The target is an alpha-L-rhamnosidase C-terminal domain-containing protein from Sphingomonas, possibly a single domain of it: MNSYNHYAFGAVVGFFYRRLAGIAPAAPGFRRIAVRPVWLPAVGRVAARFESPVGLIATATDGDANGLTRLTLTVPANTVVEVELLAREWREGGTPIDAHPDIRAFTRAGDLVRFEVGSGAYEFSILP

The starting binder is a 112-residue nanobody (VHH): EVQLVESGGGLVQAGGSLRLSCVASGIIIKDVIMAWYRQPPGNERDWVATIRPTSTEYADSVKGRFTVSRDNAKNTLYLQMNSLEPEDTATYYCWDNLFNIWGQGTLVTVSS

The two are predicted to dock like this:
Amino acid sequence: MNSYNHYAFGAVVGFFYRRLAGIAPAAPGFRRIAVRPVWLPAVGRVAARFESPVGLIATATDGDANGLTRLTLTVPANTVVEVELLAREWREGGTPIDAHPDIRAFTRAGDLVRFEVGSGAYEFSILP
Amino acid sequence: EVQLVESGGGLVQAGGSLRLSCVASGIIIKDVIMAWYRQPPGNERDWVATIRPTSTEYADSVKGRFTVSRDNAKNTLYLQMNSLEPEDTATYYCWDNLFNIWGQGTLVTVSS
Repeated sequence: MNSYNHYAFGAVVGFFYRRLAGIAPAAPGFRRIAVRPVWLPAVGRVAARFESPVGLIATATDGDANGLTRLTLTVPANTVVEVELLAREWREGGTPIDAHPDIRAFTRAGDLVRFEVGSGAYEFSILP
Repeated sequence: EVQLVESGGGLVQAGGSLRLSCVASGIIIKDVIMAWYRQPPGNERDWVATIRPTSTEYADSVKGRFTVSRDNAKNTLYLQMNSLEPEDTATYYCWDNLFNIWGQGTLVTVSS
């Protein structure tokens, strides 16, 4: 079995859930990935897995009536992920995202925050 | 060259107080997001407190006991630690968001 289809975007059903998870390449070769999750209350929690040529990219989202409240993210080696979220009081592993050594290129623009993370596993959440 | 130098650590009995200082050079800290972290013996570095130009934020474990502040004239960040507990024993580090630089740390030991 050729692994081309596994590395591109997965199956058709997986494509729909990856669109809700907001996973897209930001540069050729998947070394730079954009994650812009969409929270749809009627759908609820979404988990997406994408096996890229450089490794596994995985997300899981959760939220409430006011929007997205949690994002977990797995980033493969030698990969940078650009994350875009509604501007709220986000933390990663208990640390505010604008005071976090592993979160770079942090910007706040209107209703959005944008930042970058490298390889690793992350848990973004809203303060209670 | 940017440097952050912590001082003020030491041995203190539970219930006591200490004030840590972080003197910055090569960077003007007035409008920089700065933070205190701590590393308990044998553990990972944990976030303690953040100071922003217009706000401060604290880890739940230190709220009400610790206060972060800065003196712009001295280019110095402070951490006032009150009601110290043995669990507060750690090496304390200051950090800046602009250059992502750490100080060398200052050890705080809280005895019961």

The site lies in the target's loops between Glu89 and Phe106. At the start, the nanobody's framework residues Tyr37 and Trp102 and its CDR3 residue Trp95 gather around target Pro101, while framework Trp47 lies against target Arg91, Thr95 and Pro96. Binder Ile33, Arg52 and Asn97, one from each CDR, meet target Asp98.

All structures and outcomes here are computed predictions, and none comes from an experiment. Numbering is sequential along each chain and follows no antibody scheme. Each step mutates the parent sequence, meaning the best design so far, and is compared with it.

## Step 1: Positions 30, 50, 57 and 100

Lys30→Ser, Thr50→Leu, Glu57→Leu and Asn100→His together make predicted binding stronger. In CDR2, Leu50 reaches target Pro96 as well as Ala99. Leu57 stays against target Pro96 and gives up the glutamate's salt bridge to target Arg91, but it also removes a negative charge beside target Glu89, which now pairs with binder Arg52.

In CDR3, His100 keeps the hydrogen bond to the backbone of target Pro101, adds one to that of Ile103, and rests against Pro101 and Arg104. Position 30 in CDR1 has no lasting contact in either form. No mutation can be credited alone, and all four enter the parent sequence.

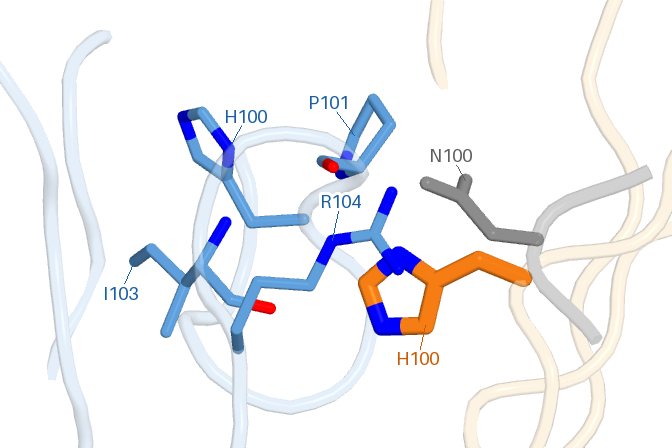
Binder Asn100→His beside target His100, Pro101, Ile103 and Arg104, with the old side chain gray, the new one orange and target residues blue. Only one of the repeated predictions is pictured each time, with dashes for its possible hydrogen bonds; a bond that most other predictions lack is treated as absent in the text.

## Step 2: Positions 50, 54, 98 and 100

With Leu50→Thr, Thr54→Leu, Leu98→Ile and His100→Asn, predicted binding is much weaker. The nanobody shifts on the target. Thr50 leaves target Pro96 and Ala99 for a hydrogen bond to Thr95, and binder Asn100 lands on target Pro128, losing the histidine's bonds to the loop backbone. Binder positions 54 and 98 remain out of steady contact. The two reversions are the likelier cause, though neither is isolated, and the parent sequence stands.

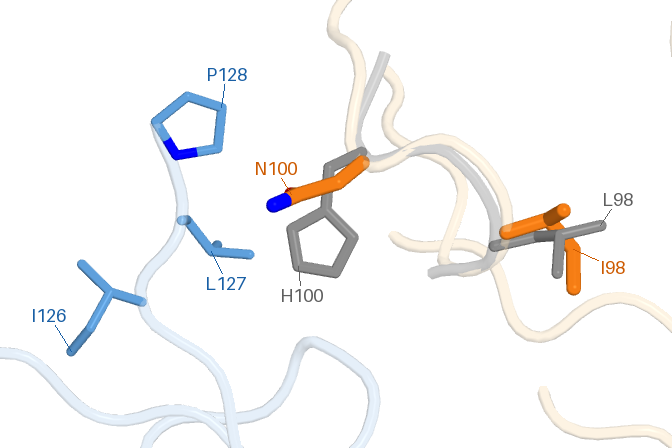
Binder His100→Asn and Leu98→Ile with target Ile126, Leu127 and Pro128, the old binder overlaid on the new pose.

## Step 3: Position 52

Arg52→His, in CDR2, sharply weakens predicted binding and is dropped. The arginine forms salt bridges with target Glu89 and Asp98, whereas the histidine variant cannot be placed reliably on the target. Histidine is shorter and mostly neutral, so it probably lacks both the reach and the charge to join these acids.

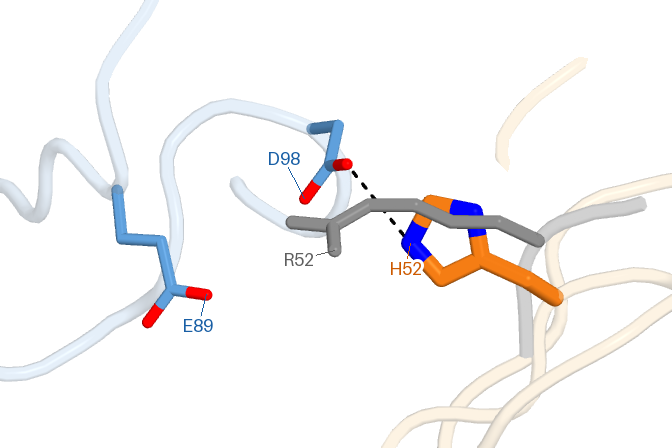
Binder Arg52→His with target Glu89 and Asp98.

## Step 4: Position 32

Val32→Ile leaves predicted binding about the same. Neither side chain at this CDR1 position engages the target consistently, so the extra carbon appears to have nothing to act on. Valine stays.

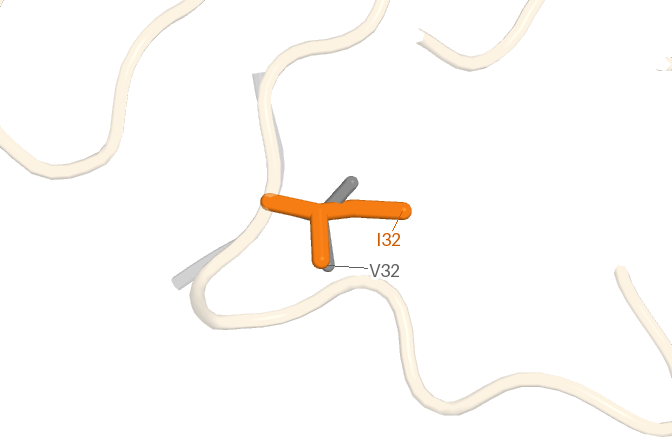
Binder Val32→Ile, with no target residue near enough to draw.

## Step 5: Positions 52, 57, 95 and 100

Combining Arg52→His, Leu57→His, Trp95→Asn and His100→Gln gives far weaker predicted binding. No dependable complex emerges, and the set is discarded. In the parent sequence, Leu57 touches target Pro96, Trp95 covers target Ala99, His100 and Pro101, and the binder's own His100 holds the loop backbone. Arg52→His is already highly damaging alone, so the cost of the other three mutations cannot be read here.

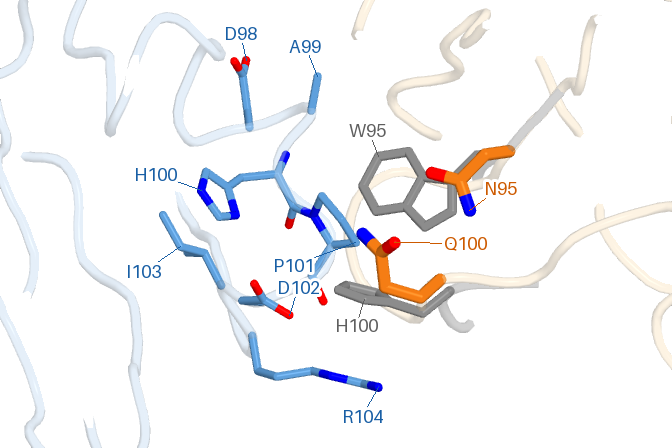
Binder His100→Gln and Trp95→Asn, overlaid on the parent's pose, with target residues Asp98 through Arg104.

## Step 6: Positions 28, 53, 54 and 100

After Ile28→Asp, Pro53→Ile, Thr54→Glu and His100→Arg, predicted binding is much weaker, and none is kept. Arg100 preserves the histidine's hydrogen bonds and packing but brings a positive charge close to target Arg104. Repulsion is one plausible cause. The other three positions have no stable target contact before or after, yet losing Pro53 could loosen CDR2 next to Arg52, and two added acids may be unwelcome at a site containing target Glu89 and Asp98.

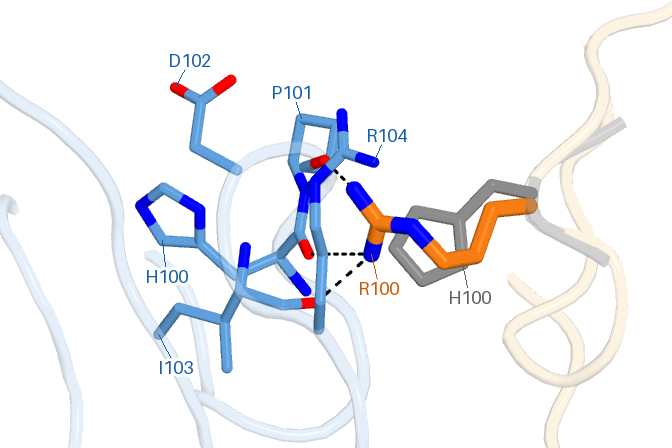
Binder His100→Arg with target residues His100 through Arg104.

## Step 7: Position 58

Tyr58→Phe makes no appreciable difference to predicted binding. The CDR2 tyrosine only grazes target Arg91, and phenylalanine makes no persistent contact. The hydroxyl seems to contribute little, and the parent sequence keeps Tyr58.

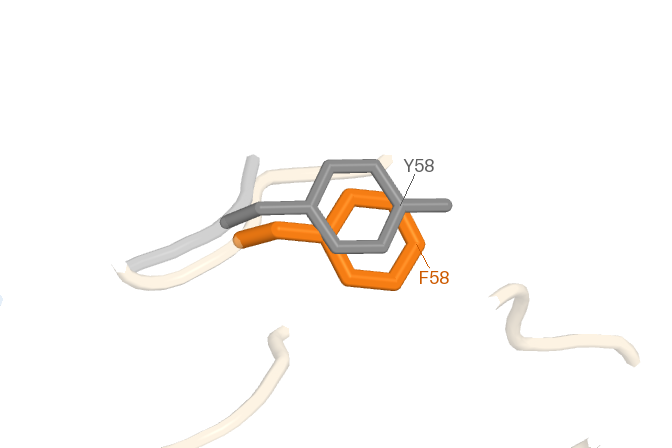
Binder Tyr58→Phe, with no target residue within drawing range.

## Step 8: Position 57

With Leu57→Val, predicted binding is essentially unchanged. The shorter side chain loses its packing against target Pro96 and just brushes Arg91. This suggests that the leucine's contact with the proline is a minor part of the interface. Leu57 is retained.

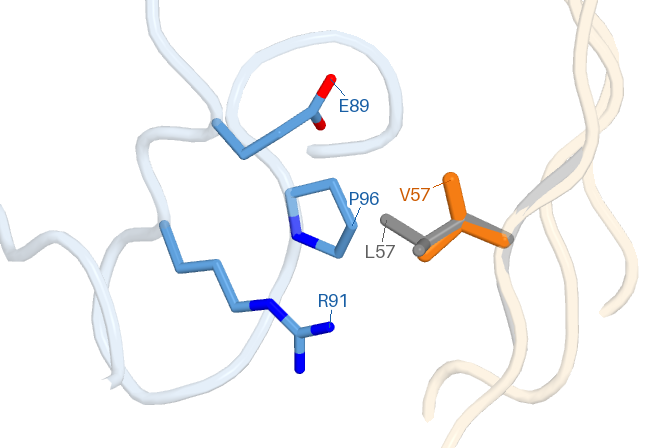
Binder Leu57→Val with target Glu89, Arg91 and Pro96.

## Step 9: Position 98

Leu98→Lys, in CDR3, strengthens predicted binding and joins the parent sequence. Neither residue holds a steady contact with the target, so the contacts do not explain the gain. Lysine may suit an exposed position better, or feel a distant attraction to the target's acids, but both ideas are conjecture.

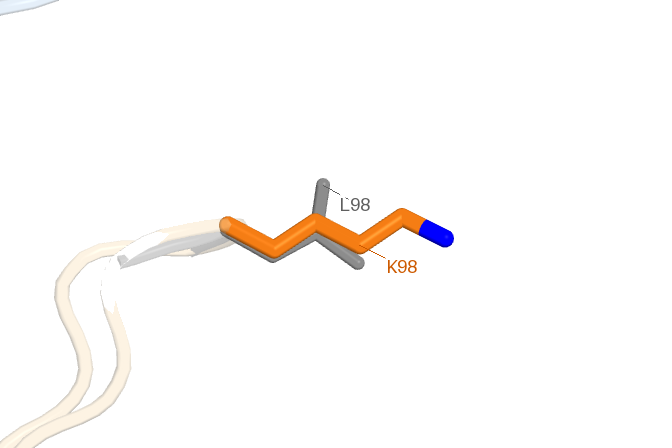
Binder Leu98→Lys, with no target residue close enough to show.

## Step 10: Positions 33, 50, 52 and 57

Ile33→Leu, Leu50→Gln, Arg52→Asp and Leu57→Ile yield weaker predicted binding. Asp52 forfeits the arginine's salt bridges and sets a negative charge near target Asp98, while binder His100 loses its bond to the backbone of target Ile103.

There are gains too. Leu33 adds target Ala99 to its contact with Asp98, Gln50 trades Ala99 for a hydrogen bond to that same aspartate, and binder Trp47 picks up target Arg91. Ile57 stays on target Pro96. The charge reversal probably outweighs these additions, and the parent sequence is unchanged.

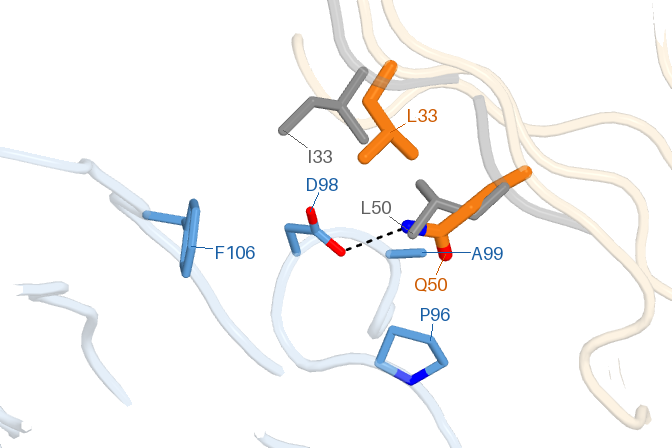
Binder Leu50→Gln and Ile33→Leu with target Pro96, Asp98, Ala99 and Phe106.

## Step 11: Position 50

Leu50→Ala keeps predicted binding roughly level. Alanine gives up target Pro96 and only skims Ala99. Elsewhere, binder Trp47 gains contact with target Arg91, and binder His100 loses its hydrogen bond to target Ile103. Either these changes offset one another or the leucine's bulk matters little. Leu50 remains.

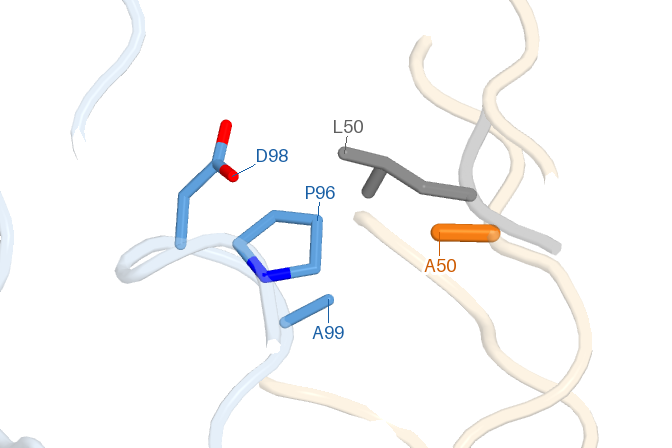
Binder Leu50→Ala with target Pro96, Asp98 and Ala99.

## Step 12: Position 50

Under Leu50→Ile, predicted binding is about the same. Isoleucine covers target Pro96 and Ala99 as leucine does, and binder Trp47 gains a hydrogen bond to the backbone of target Gly94 without evident benefit. This nonpolar patch seems to accept several aliphatic shapes, and the parent sequence keeps leucine.

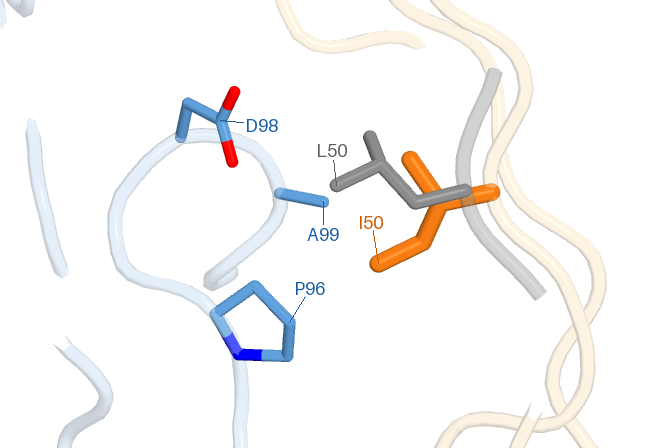
Binder Leu50→Ile with target Pro96, Asp98 and Ala99.

## Step 13: Position 52

Arg52→Phe makes predicted binding far weaker. The variant has no well-defined placement on the target, and phenylalanine cannot reproduce the salt bridges to target Glu89 and Asp98. Read alongside the histidine result, this implies that bulk is no substitute for a positive charge on a long side chain. Arg52 stays.

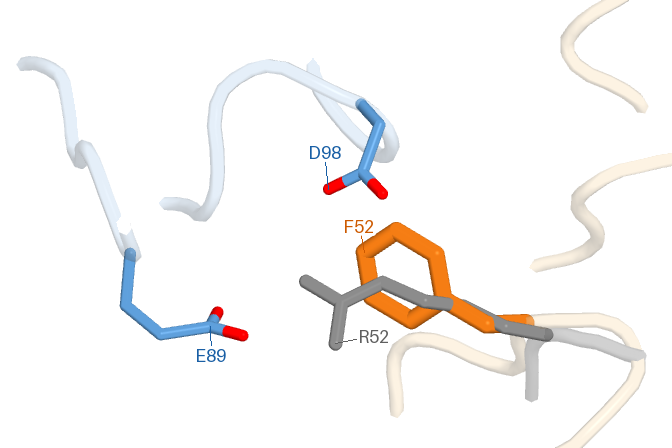
Binder Arg52→Phe, overlaid on the parent's pose, with target Glu89 and Asp98.

## Step 14: Positions 50, 52, 57 and 97

Leu50→Phe, Arg52→Ser, Leu57→Asn and Asn97→Gly greatly weaken predicted binding and are set aside. The modelled complex is too uncertain to supply new contacts. Losing the Arg52 salt bridges could be explanation enough. The set also replaces both leucines on target Pro96, along with the CDR3 asparagine that bonds to the backbone of target Asp98, and these effects cannot be separated.

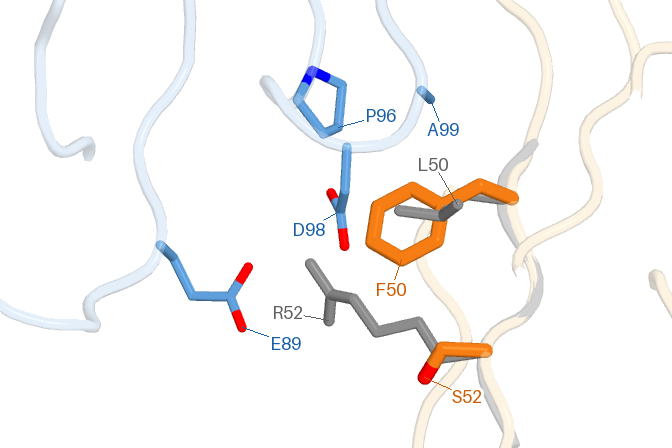
Binder Leu50→Phe and Arg52→Ser, overlaid on the parent's pose, with target Glu89, Pro96, Asp98 and Ala99.

## Step 15: Positions 33, 35, 52 and 97

With Ile33→Leu, Ala35→Ser, Arg52→Asp and Asn97→Arg, predicted binding is much weaker, and the parent sequence stands. Three of the replaced residues contact target Asp98, while binder Ala35 lightly touches target Ala99. The variant finds no reliable binding position. Step 10 retains one despite also carrying Leu33 and Asp52, so Ser35 or Arg97 may do further harm, although the two variants differ elsewhere too.

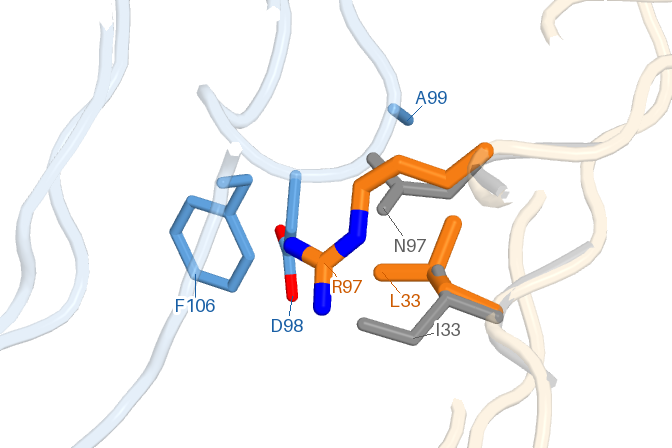
Binder Asn97→Arg and Ile33→Leu, overlaid on the parent's pose, with target Asp98, Ala99 and Phe106.

## Step 16: Position 33

Ile33→His, in CDR1, gives stronger predicted binding and is carried forward. Isoleucine simply lies against target Asp98. Histidine keeps that contact, adds a hydrogen bond to the aspartate and reaches target Phe106. Binder Trp95 also comes to rest on target Asp98, while binder His100 loses a hydrogen bond to target Arg104. The gain belongs to this single mutation, probably because a polar ring suits both an acidic and an aromatic neighbour.

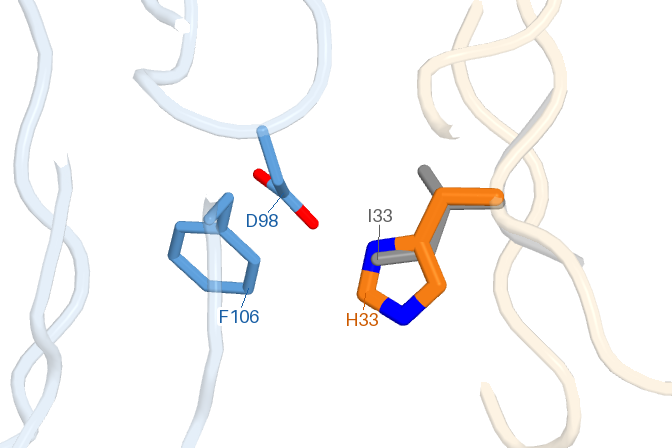
Binder Ile33→His with target Asp98 and Phe106.

## Step 17: Positions 33, 50, 57 and 100

His33→Ile, Leu50→Thr, Leu57→Asp and His100→Asn leave predicted binding far weaker and are not adopted. Ile33 loses the hydrogen bond to target Asp98 and the contact with Phe106, and binder Trp95 comes off that aspartate. Thr50 retains only target Ala99, and Asn100 makes only glancing contact with target Pro101 and Arg104.

Where Leu57 lies against target Glu89 and Pro96, Asp57 forms a salt bridge with target Arg91, and binder Arg52 loses its bridge to target Glu89. The starting design, with Glu57, shows the same pattern, which suggests that an acid here interferes with that bridge. Its share of the loss is not isolated.

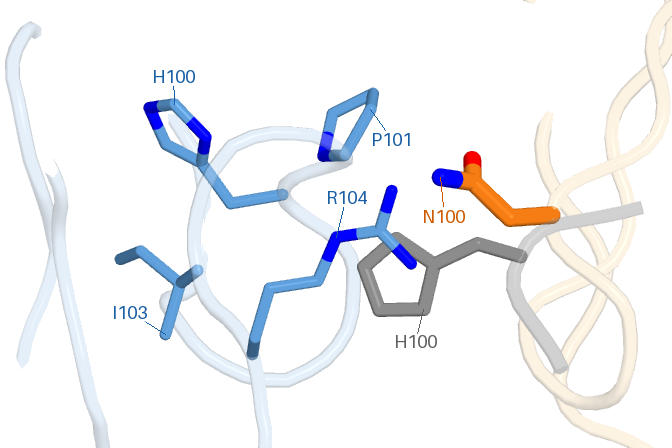
Binder His100→Asn with target His100, Pro101, Ile103 and Arg104.

## What this target wants

The best design comes from step 16 and carries Lys30→Ser, Ile33→His, Thr50→Leu, Glu57→Leu, Leu98→Lys and Asn100→His. Its predicted binding is much stronger than the starting nanobody's, and its interface is modelled with confidence.

Its sequence is: EVQLVESGGGLVQAGGSLRLSCVASGIIISDVHMAWYRQPPGNERDWVALIRPTSTLYADSVKGRFTVSRDNAKNTLYLQMNSLEPEDTATYYCWDNKFHIWGQGTLVTVSS

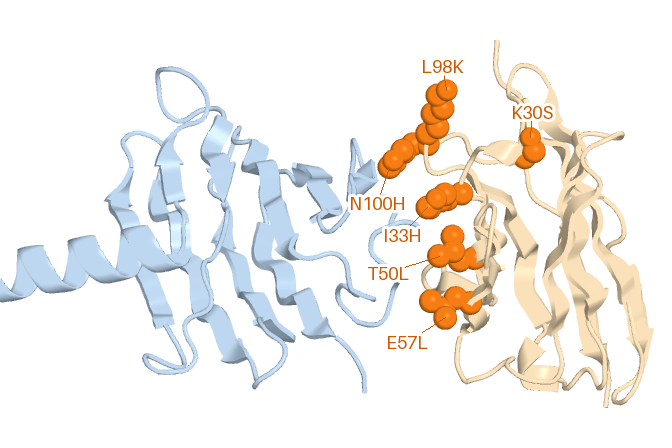
The whole final complex, with the target pale blue, the binder pale orange and side chains that differ from the start as orange spheres.

The predictions favor a binder built around target Glu89 and Asp98. The clearest evidence is for arginine at binder position 52, bridging both acids, and histidine at 33, bonding to target Asp98 while touching Phe106. Histidine at binder position 100, which holds the backbone of target Pro101 and Ile103, also appears favored, though it is tested only in combinations. Lysine at binder position 98 helps without a steady contact.

Around target Pro96, the predictions accept a range of aliphatic side chains: leucine, isoleucine or alanine at binder position 50, and leucine or valine at 57. Binder Tyr37, Trp47, Trp95 and Trp102 form an aromatic surface against the target loop from Thr95 to Pro101, with binder Tyr37 and Asn97 bonding to its backbone. None of these five is mutated alone, so the case for keeping them rests on their contacts.

Above all, the predictions disfavor replacing Arg52. More tentatively, they argue against an acid at binder position 57, near target Glu89, and against a positive charge at binder position 100, beside target Arg104.